# Mutating a minibinder against a NifB/NifX family protein

The target was a NifB/NifX family molybdenum-iron cluster-binding protein.

Target sequence: MKIAVPVASNEGLNALLGDSFGRSDYFAIIELENTSLEFIANPARQENSGAGIKAVQAVAEAGVEAIVVPRLGAKAIAALKDAGITAFECSGTHLERAIEAFRAGELSEFSPEGCGHKH

Starting binder sequence: SPQTERDIERLRELLRRIKRTGDKGDQAEFAALIDRALARDPDESLLRILRIDFHKTLRRVAERARRQ

Modelled complex:
């Protein structure tokens, strides 16, 4: 299973989570079975419009099945649905902690139209 | 473009049906439509995203047919 996390730098597991999915400088791509970690530049960070959708395209092309992000816009949410990618909420931490929290099942799924009381 | 927006909506509908039924006709229609739409608008992110999910869906449909 591959997951993507927006990060502010490509400096390894101590990278800070980026502020948003569409505007972060990098995505960390993690293969959970073998714990491999790769960084890709976010092609969407300089887009005048549609950055969220372009970011979704980039992670979908990398074979990502889930993302761990602090915030999502409505257009990105719709594009993730079109891509069959699940989104989980995490903010205010470093990449290693976000990965650990995801593995532990501690993160809530984004559900802007659904109940906000899930677990 | 207006035509690309209509194509996206049709592709979404076809993909929903393929996920539900695995219909081979719907698969063929999706494949033909996505190719024409991308030929017209190769940089449209939603078309590229839908093509990716189509191939994921085809793998799941094929796996489902193999398993009990």
């Amino acid at each position: 299973m591959k997951i993507a996390v927006p990060v502010a730098s490509n400096e390894g597991l101590n990278a800070l989570l980026g502020d948003s999915f569409g505007r972060s400088d990098y995505f960390a791509i993690i293969e959970l079975e073998n714990t491999s970690l790769e960084f890709i530049a976010n092609p969407a960070r300089q887009e005048n419009s549609g950055a969220g959708i372009k970011a979704v395209q980039a992670v979908a092309e990398a074979g990502v099945e889930a993302i761990v992000v602090p915030r999502l816009g409505a257009k990105a949410i719709a594009a993730l649905k079109d891509a069959g990618i699940t989104a989980f909420e995490c903010s205010g931490t470093h990449l290693e902690r976000a990965i650990e929290a995801f593995r532990a099942g501690e993160l809530s799924e984004f559900s802007p139209e659904g109940c906000g009381h899930k677990h | 473009s207006p035509q690309t927006e209509r194509d996206i909506e049709r592709l979404r509908e076809l993909l929903r049906r393929i996920k539900r039924t695995g219909d081979k006709g719907d698969q063929a229609e999706f494949a033909a439509l996505i190719d024409r739409a991308l030929a017209r608008d190769p940089d449209e992110s939603l078309l590229r995203i839908l093509r990716i999910d189509f191939h994921k869906t085809l793998r799941r449909v094929a796996e489902r047919a193999r398993r009990q």

All complexes described here were computer models, and the binding outcomes drawn from them were predictions rather than measurements.

## The middle of helix 3 and its surroundings

With the starting design as the template, the first variant carried I49→L in binder helix 3 and was predicted to destabilize the complex greatly. I49 had nestled among target V56, Q57, D82 and A83, whereas the leucine variant could not be placed reliably on the target. Leucine matches isoleucine in size but branches farther from the backbone, so shape probably mattered here as well as hydrophobicity.

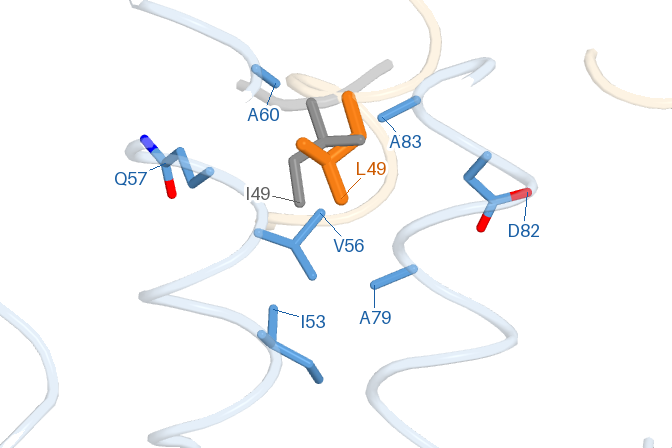
Binder I49→L, with the old side chain gray, the new one orange, and target residues including V56, Q57, D82 and A83 blue. Dashes in these pictures mark polar contacts in a single prediction; the text follows the consensus of the predictions, so the two can differ.

Pairing R12→Q in helix 1 with L46→M in helix 3 gave a variant far inferior by the score. The salt bridge from binder R12 to target D82 became a hydrogen bond from an uncharged amide. M46 kept the leucine's contacts with target I53 and A79 and also reached D82. This variant alone could not apportion the loss between the mutations.

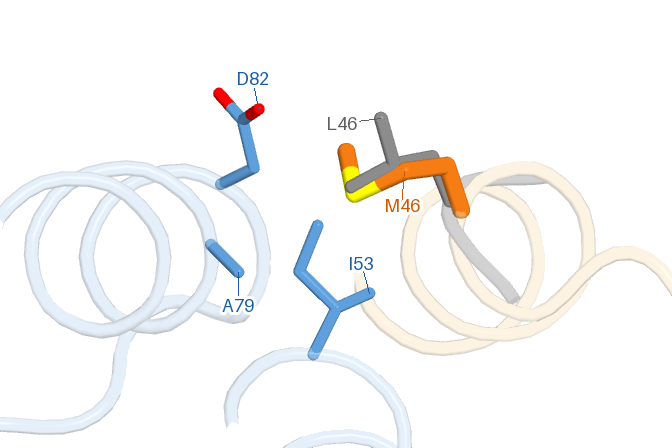
Binder L46→M beside target I53, A79 and D82.

The helix 3 mutation D53→L was inferior to the template by the score. The aspartate had rested against target A83, while leucine lay against target D82. Setting a nonpolar side chain beside an acidic residue may have been a poor exchange for the A83 contact.

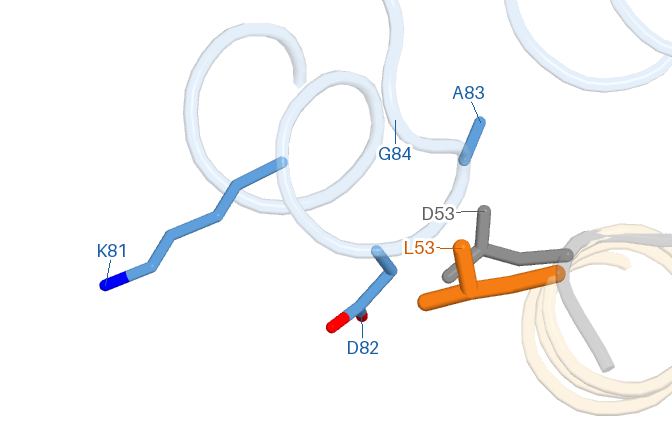
Binder D53→L with target K81, D82, A83 and G84.

Back at binder position 49, I49→F was predicted to be strongly destabilizing. No dependable binding arrangement emerged, so the ring's contacts were unknown. A rigid aromatic group plausibly did not fit the space that isoleucine had filled between target V56 and A83.

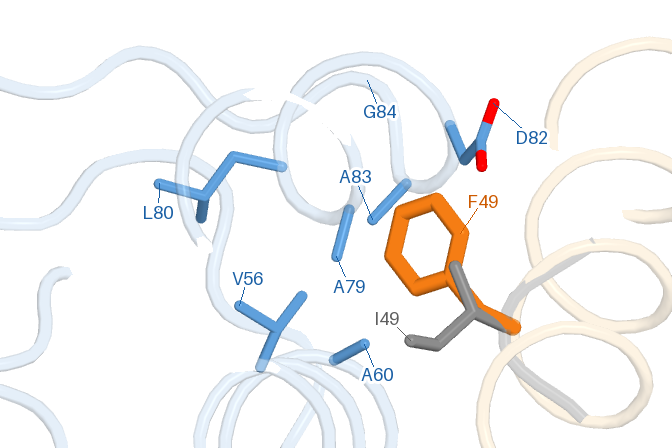
Binder I49→F laid onto the template's pose, near target V56, A60, D82 and A83.

Farther along helix 3, K56→Y proved inferior by the score. Lysine had donated a hydrogen bond to the backbone of target A83. With tyrosine, the binder adopted a different pose in which the ring met target R103, so the new contact belonged to a rearranged interface.

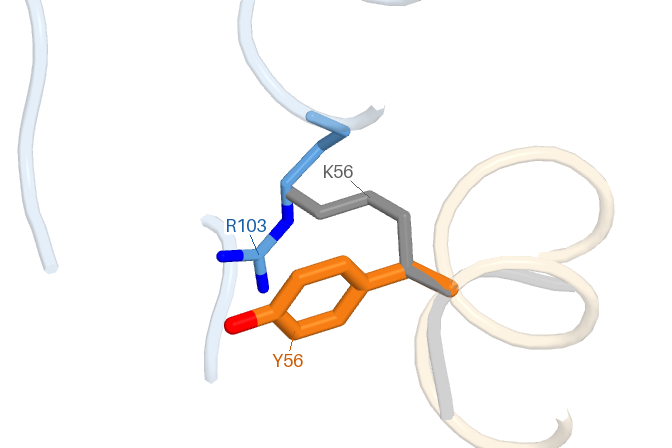
Binder K56→Y near target R103, with the old binder laid onto the new pose.

A variant combining I49→V and I52→G, both in helix 3, was far inferior by the score. In the template, I49 had sat between the target helices bearing V56 and A83, and I52 had covered target A60 and E61. The variant had no trustworthy placement. Both mutations removed nonpolar surface, and glycine also tends to weaken helices, but these possible causes could not be separated.

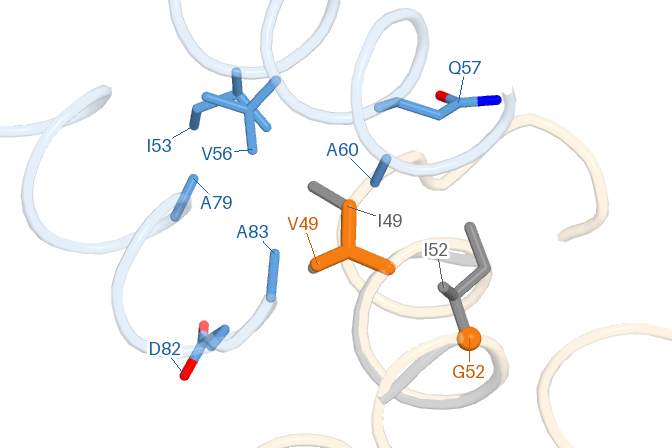
Binder I49→V and I52→G laid onto the template's pose, with target residues including V56, Q57, A60 and A83.

Together, L46→M and K56→I were predicted to destabilize the complex severely. Binder L46 had touched target I53 and A79, and K56 had bonded to the target backbone at A83, which an isoleucine side chain cannot do. The model was too uncertain to show what replaced these contacts.

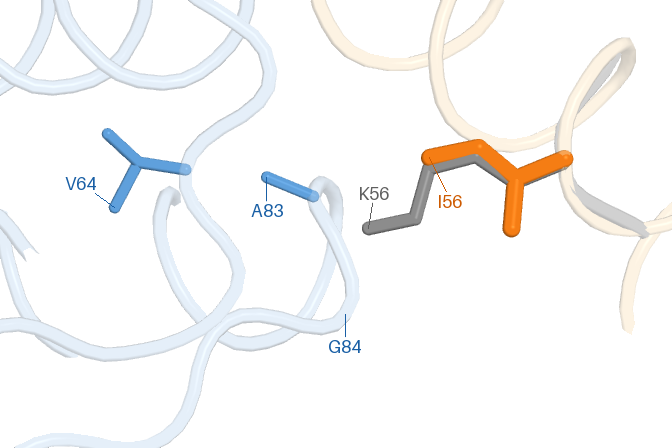
Binder K56→I laid onto the template's pose, beside target V64, A83 and G84.

## The N-terminal turns of helix 3

On its own, L46→M was inferior by the score. Methionine again added target D82 to the contacts with I53 and A79, and binder D53 also came against D82. The flexibility of methionine, or the closeness of these aspartates, may have outweighed the extra packing. The loss was smaller than in either double variant containing L46→M, suggesting that R12→Q and K56→I had each added harm.

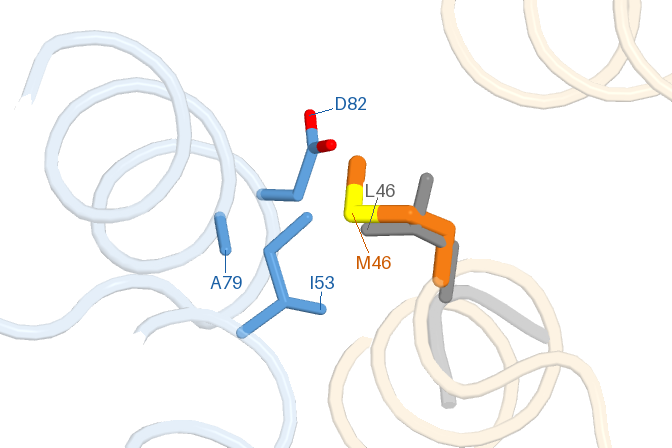
Binder L46→M as a single mutation, with target I53, A79 and D82.

At the same position, L46→R was about level with the template by the score and was not carried forward. Arginine retained target I53 but lost A79, while binder R12 gained packing against target D82. The hydrocarbon stem of arginine may have stood in for much of the leucine.

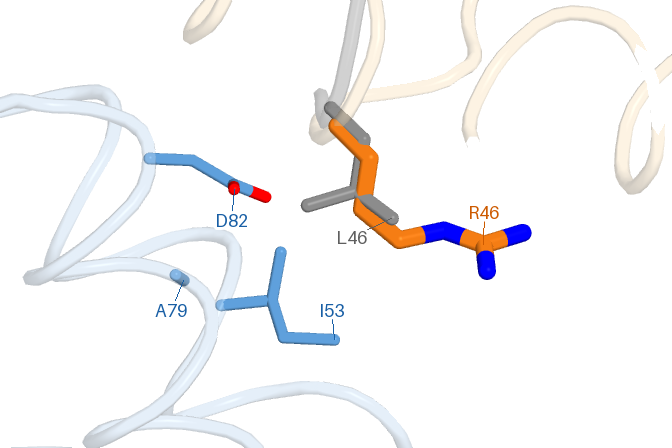
Binder L46→R near target I53, A79 and D82.

One helical turn away, I49→W was far inferior by the score. The isoleucine's fit against target V56, Q57, D82 and A83 gave way to a model with no credible pose. Tryptophan was probably too bulky, although the leucine result indicated that size alone did not explain this position's preference.

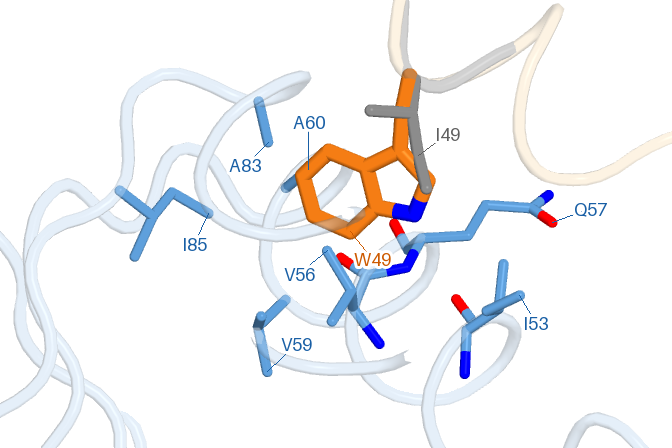
Binder I49→W laid onto the template's pose, among target residues including V56, Q57, A60 and A83.

The neighboring mutation R48→Y was predicted to destabilize the complex. Both side chains leaned on target Q57, so the contacts did not account for the difference.

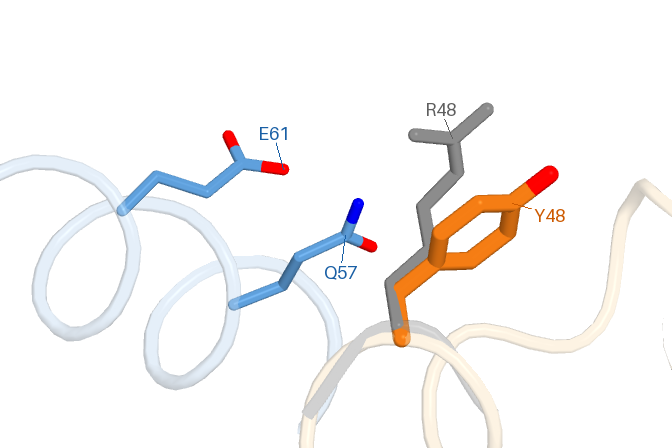
Binder R48→Y with target Q57 and E61.

The variant L46→Q was inferior by the score. Glutamine lost target A79 and only grazed target I53, although binder R12 gained packing on target D82, as it had with L46→R. Comparing the two suggested that firm contact with I53 mattered more than contact with A79.

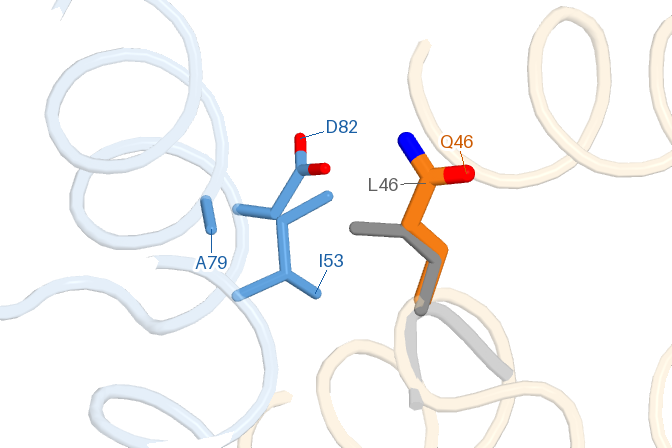
Binder L46→Q beside target I53, A79 and D82.

With L46→Y, the prediction was again a less stable complex. Tyrosine kept target I53 and A79 and both pressed against and hydrogen-bonded to target D82. Binder D53 gained contact with D82, while binder I49 lost it. Taken together, the position 46 variants seemed to favor covering I53 without crowding D82.

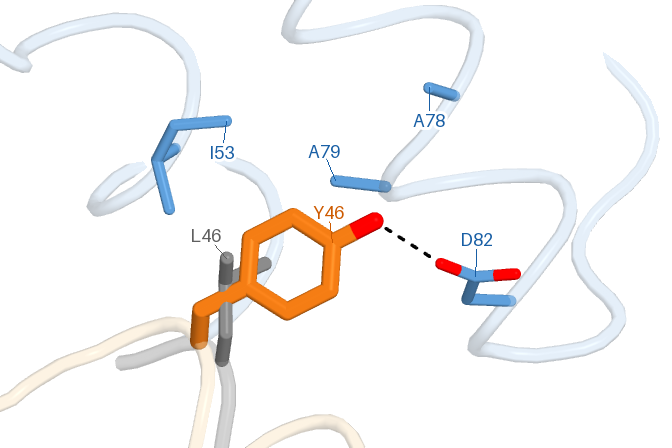
Binder L46→Y with target I53, A78, A79 and D82.

## The C-terminal part of helix 3 and positions behind the interface

The helix 3 mutations K56→R and L58→A were jointly superior by the score, and this variant became the template. R56 kept the lysine's hydrogen bond to the backbone of target A83 and added the backbone of target V64. A guanidinium group can donate hydrogen bonds in several directions, which suits it to bridging carbonyls. Binder position 58 had no lasting target contact before or after. Arginine thus offered the more visible explanation, but neither mutation was tested alone.

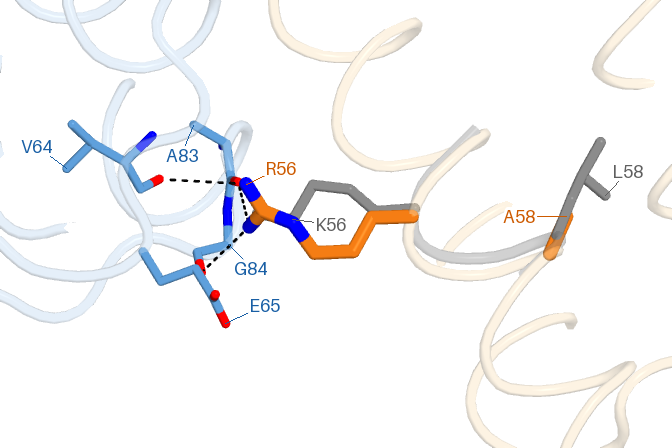
Binder K56→R and L58→A, with target V64, E65, A83 and G84.

In helix 1 of the new template, I8→L was predicted to stabilize the complex and was carried forward. Neither residue made persistent contact with the target, so the contacts left the gain unexplained. Altered packing within the binder was one possibility.

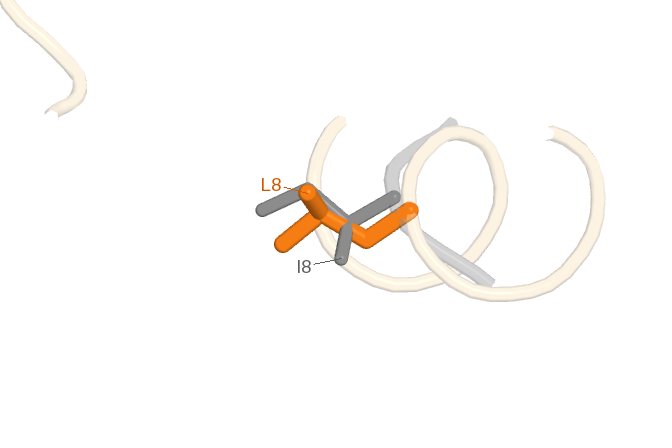
Binder I8→L, with no target residue close enough to be drawn.

Next, I52→M and R60→I in helix 3 gave a variant far inferior by the score, leaving the template unchanged. M52 still covered target A60 and E61. However, binder R60 had formed a salt bridge with target E65 in this template, and I60 no longer engaged the target. Binder R56 also lost its hydrogen bond to the backbone of target V64. Weaker polar attachment to this loop was a plausible cause, though methionine may have contributed.

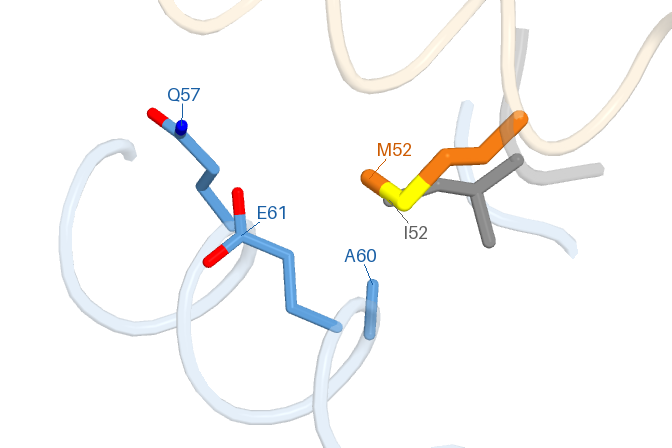
Binder I52→M beside target Q57, A60 and E61.

The helix 3 mutation D53→N was superior by the score and entered the template. Asparagine preserved the contact with target A83, packed against target D82 and hydrogen-bonded to the D82 backbone. Its amide can donate a hydrogen bond, which neither a charged aspartate nor the leucine tried earlier can do with its side chain. Removing a negative charge near D82 may also have helped.

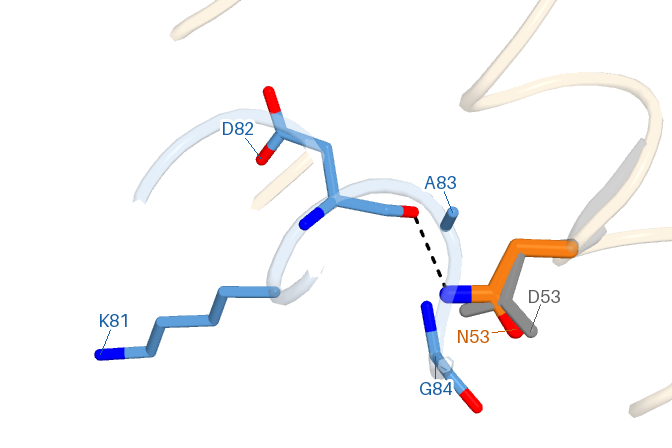
Binder D53→N with target K81, D82, A83 and G84.

## The interface as a whole

The best design carried I8→L, D53→N, K56→R and L58→A. It was far superior to the starting design by the score, and its interface was modeled with confidence.

Final binder sequence: SPQTERDLERLRELLRRIKRTGDKGDQAEFAALIDRALARDPDESLLRILRINFHRTARRVAERARRQ

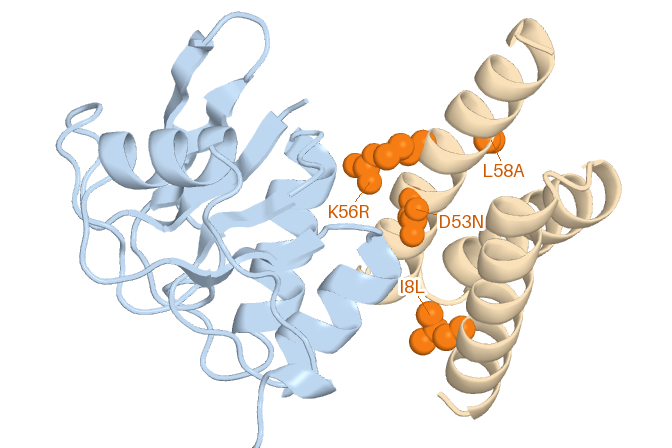
The final complex, with the target pale blue, the binder pale orange, and side chains that differ from the start as orange spheres.

The predictions favored a binder helix with a closely fitted nonpolar center. Binder I49 lay against target V56, Q57, D82 and A83, flanked by binder L46 on target I53 and A79 and binder I52 on target A60 and E61. Position 49 appeared to need isoleucine, since every variant that replaced it lost a reliable pose. Position 46 accepted leucine or arginine, whereas methionine, glutamine and tyrosine were disfavored. Binder S45 and R48 met target Q57, with arginine preferred over tyrosine at 48, and binder L50 touched target D82. S45 and L50 were never varied.

Around that center, the predictions favored hydrogen-bond donors facing the target backbone: binder N53 for target D82, and binder R56, introduced together with A58, for target V64 and A83. They also favored designs that kept binder R12 and R60 opposite target D82 and E65, although that evidence came from paired mutations. The changes to avoid were reshaping the nonpolar center, crowding target D82 from binder position 46, and trading the surrounding donors and positive charges for hydrophobic side chains.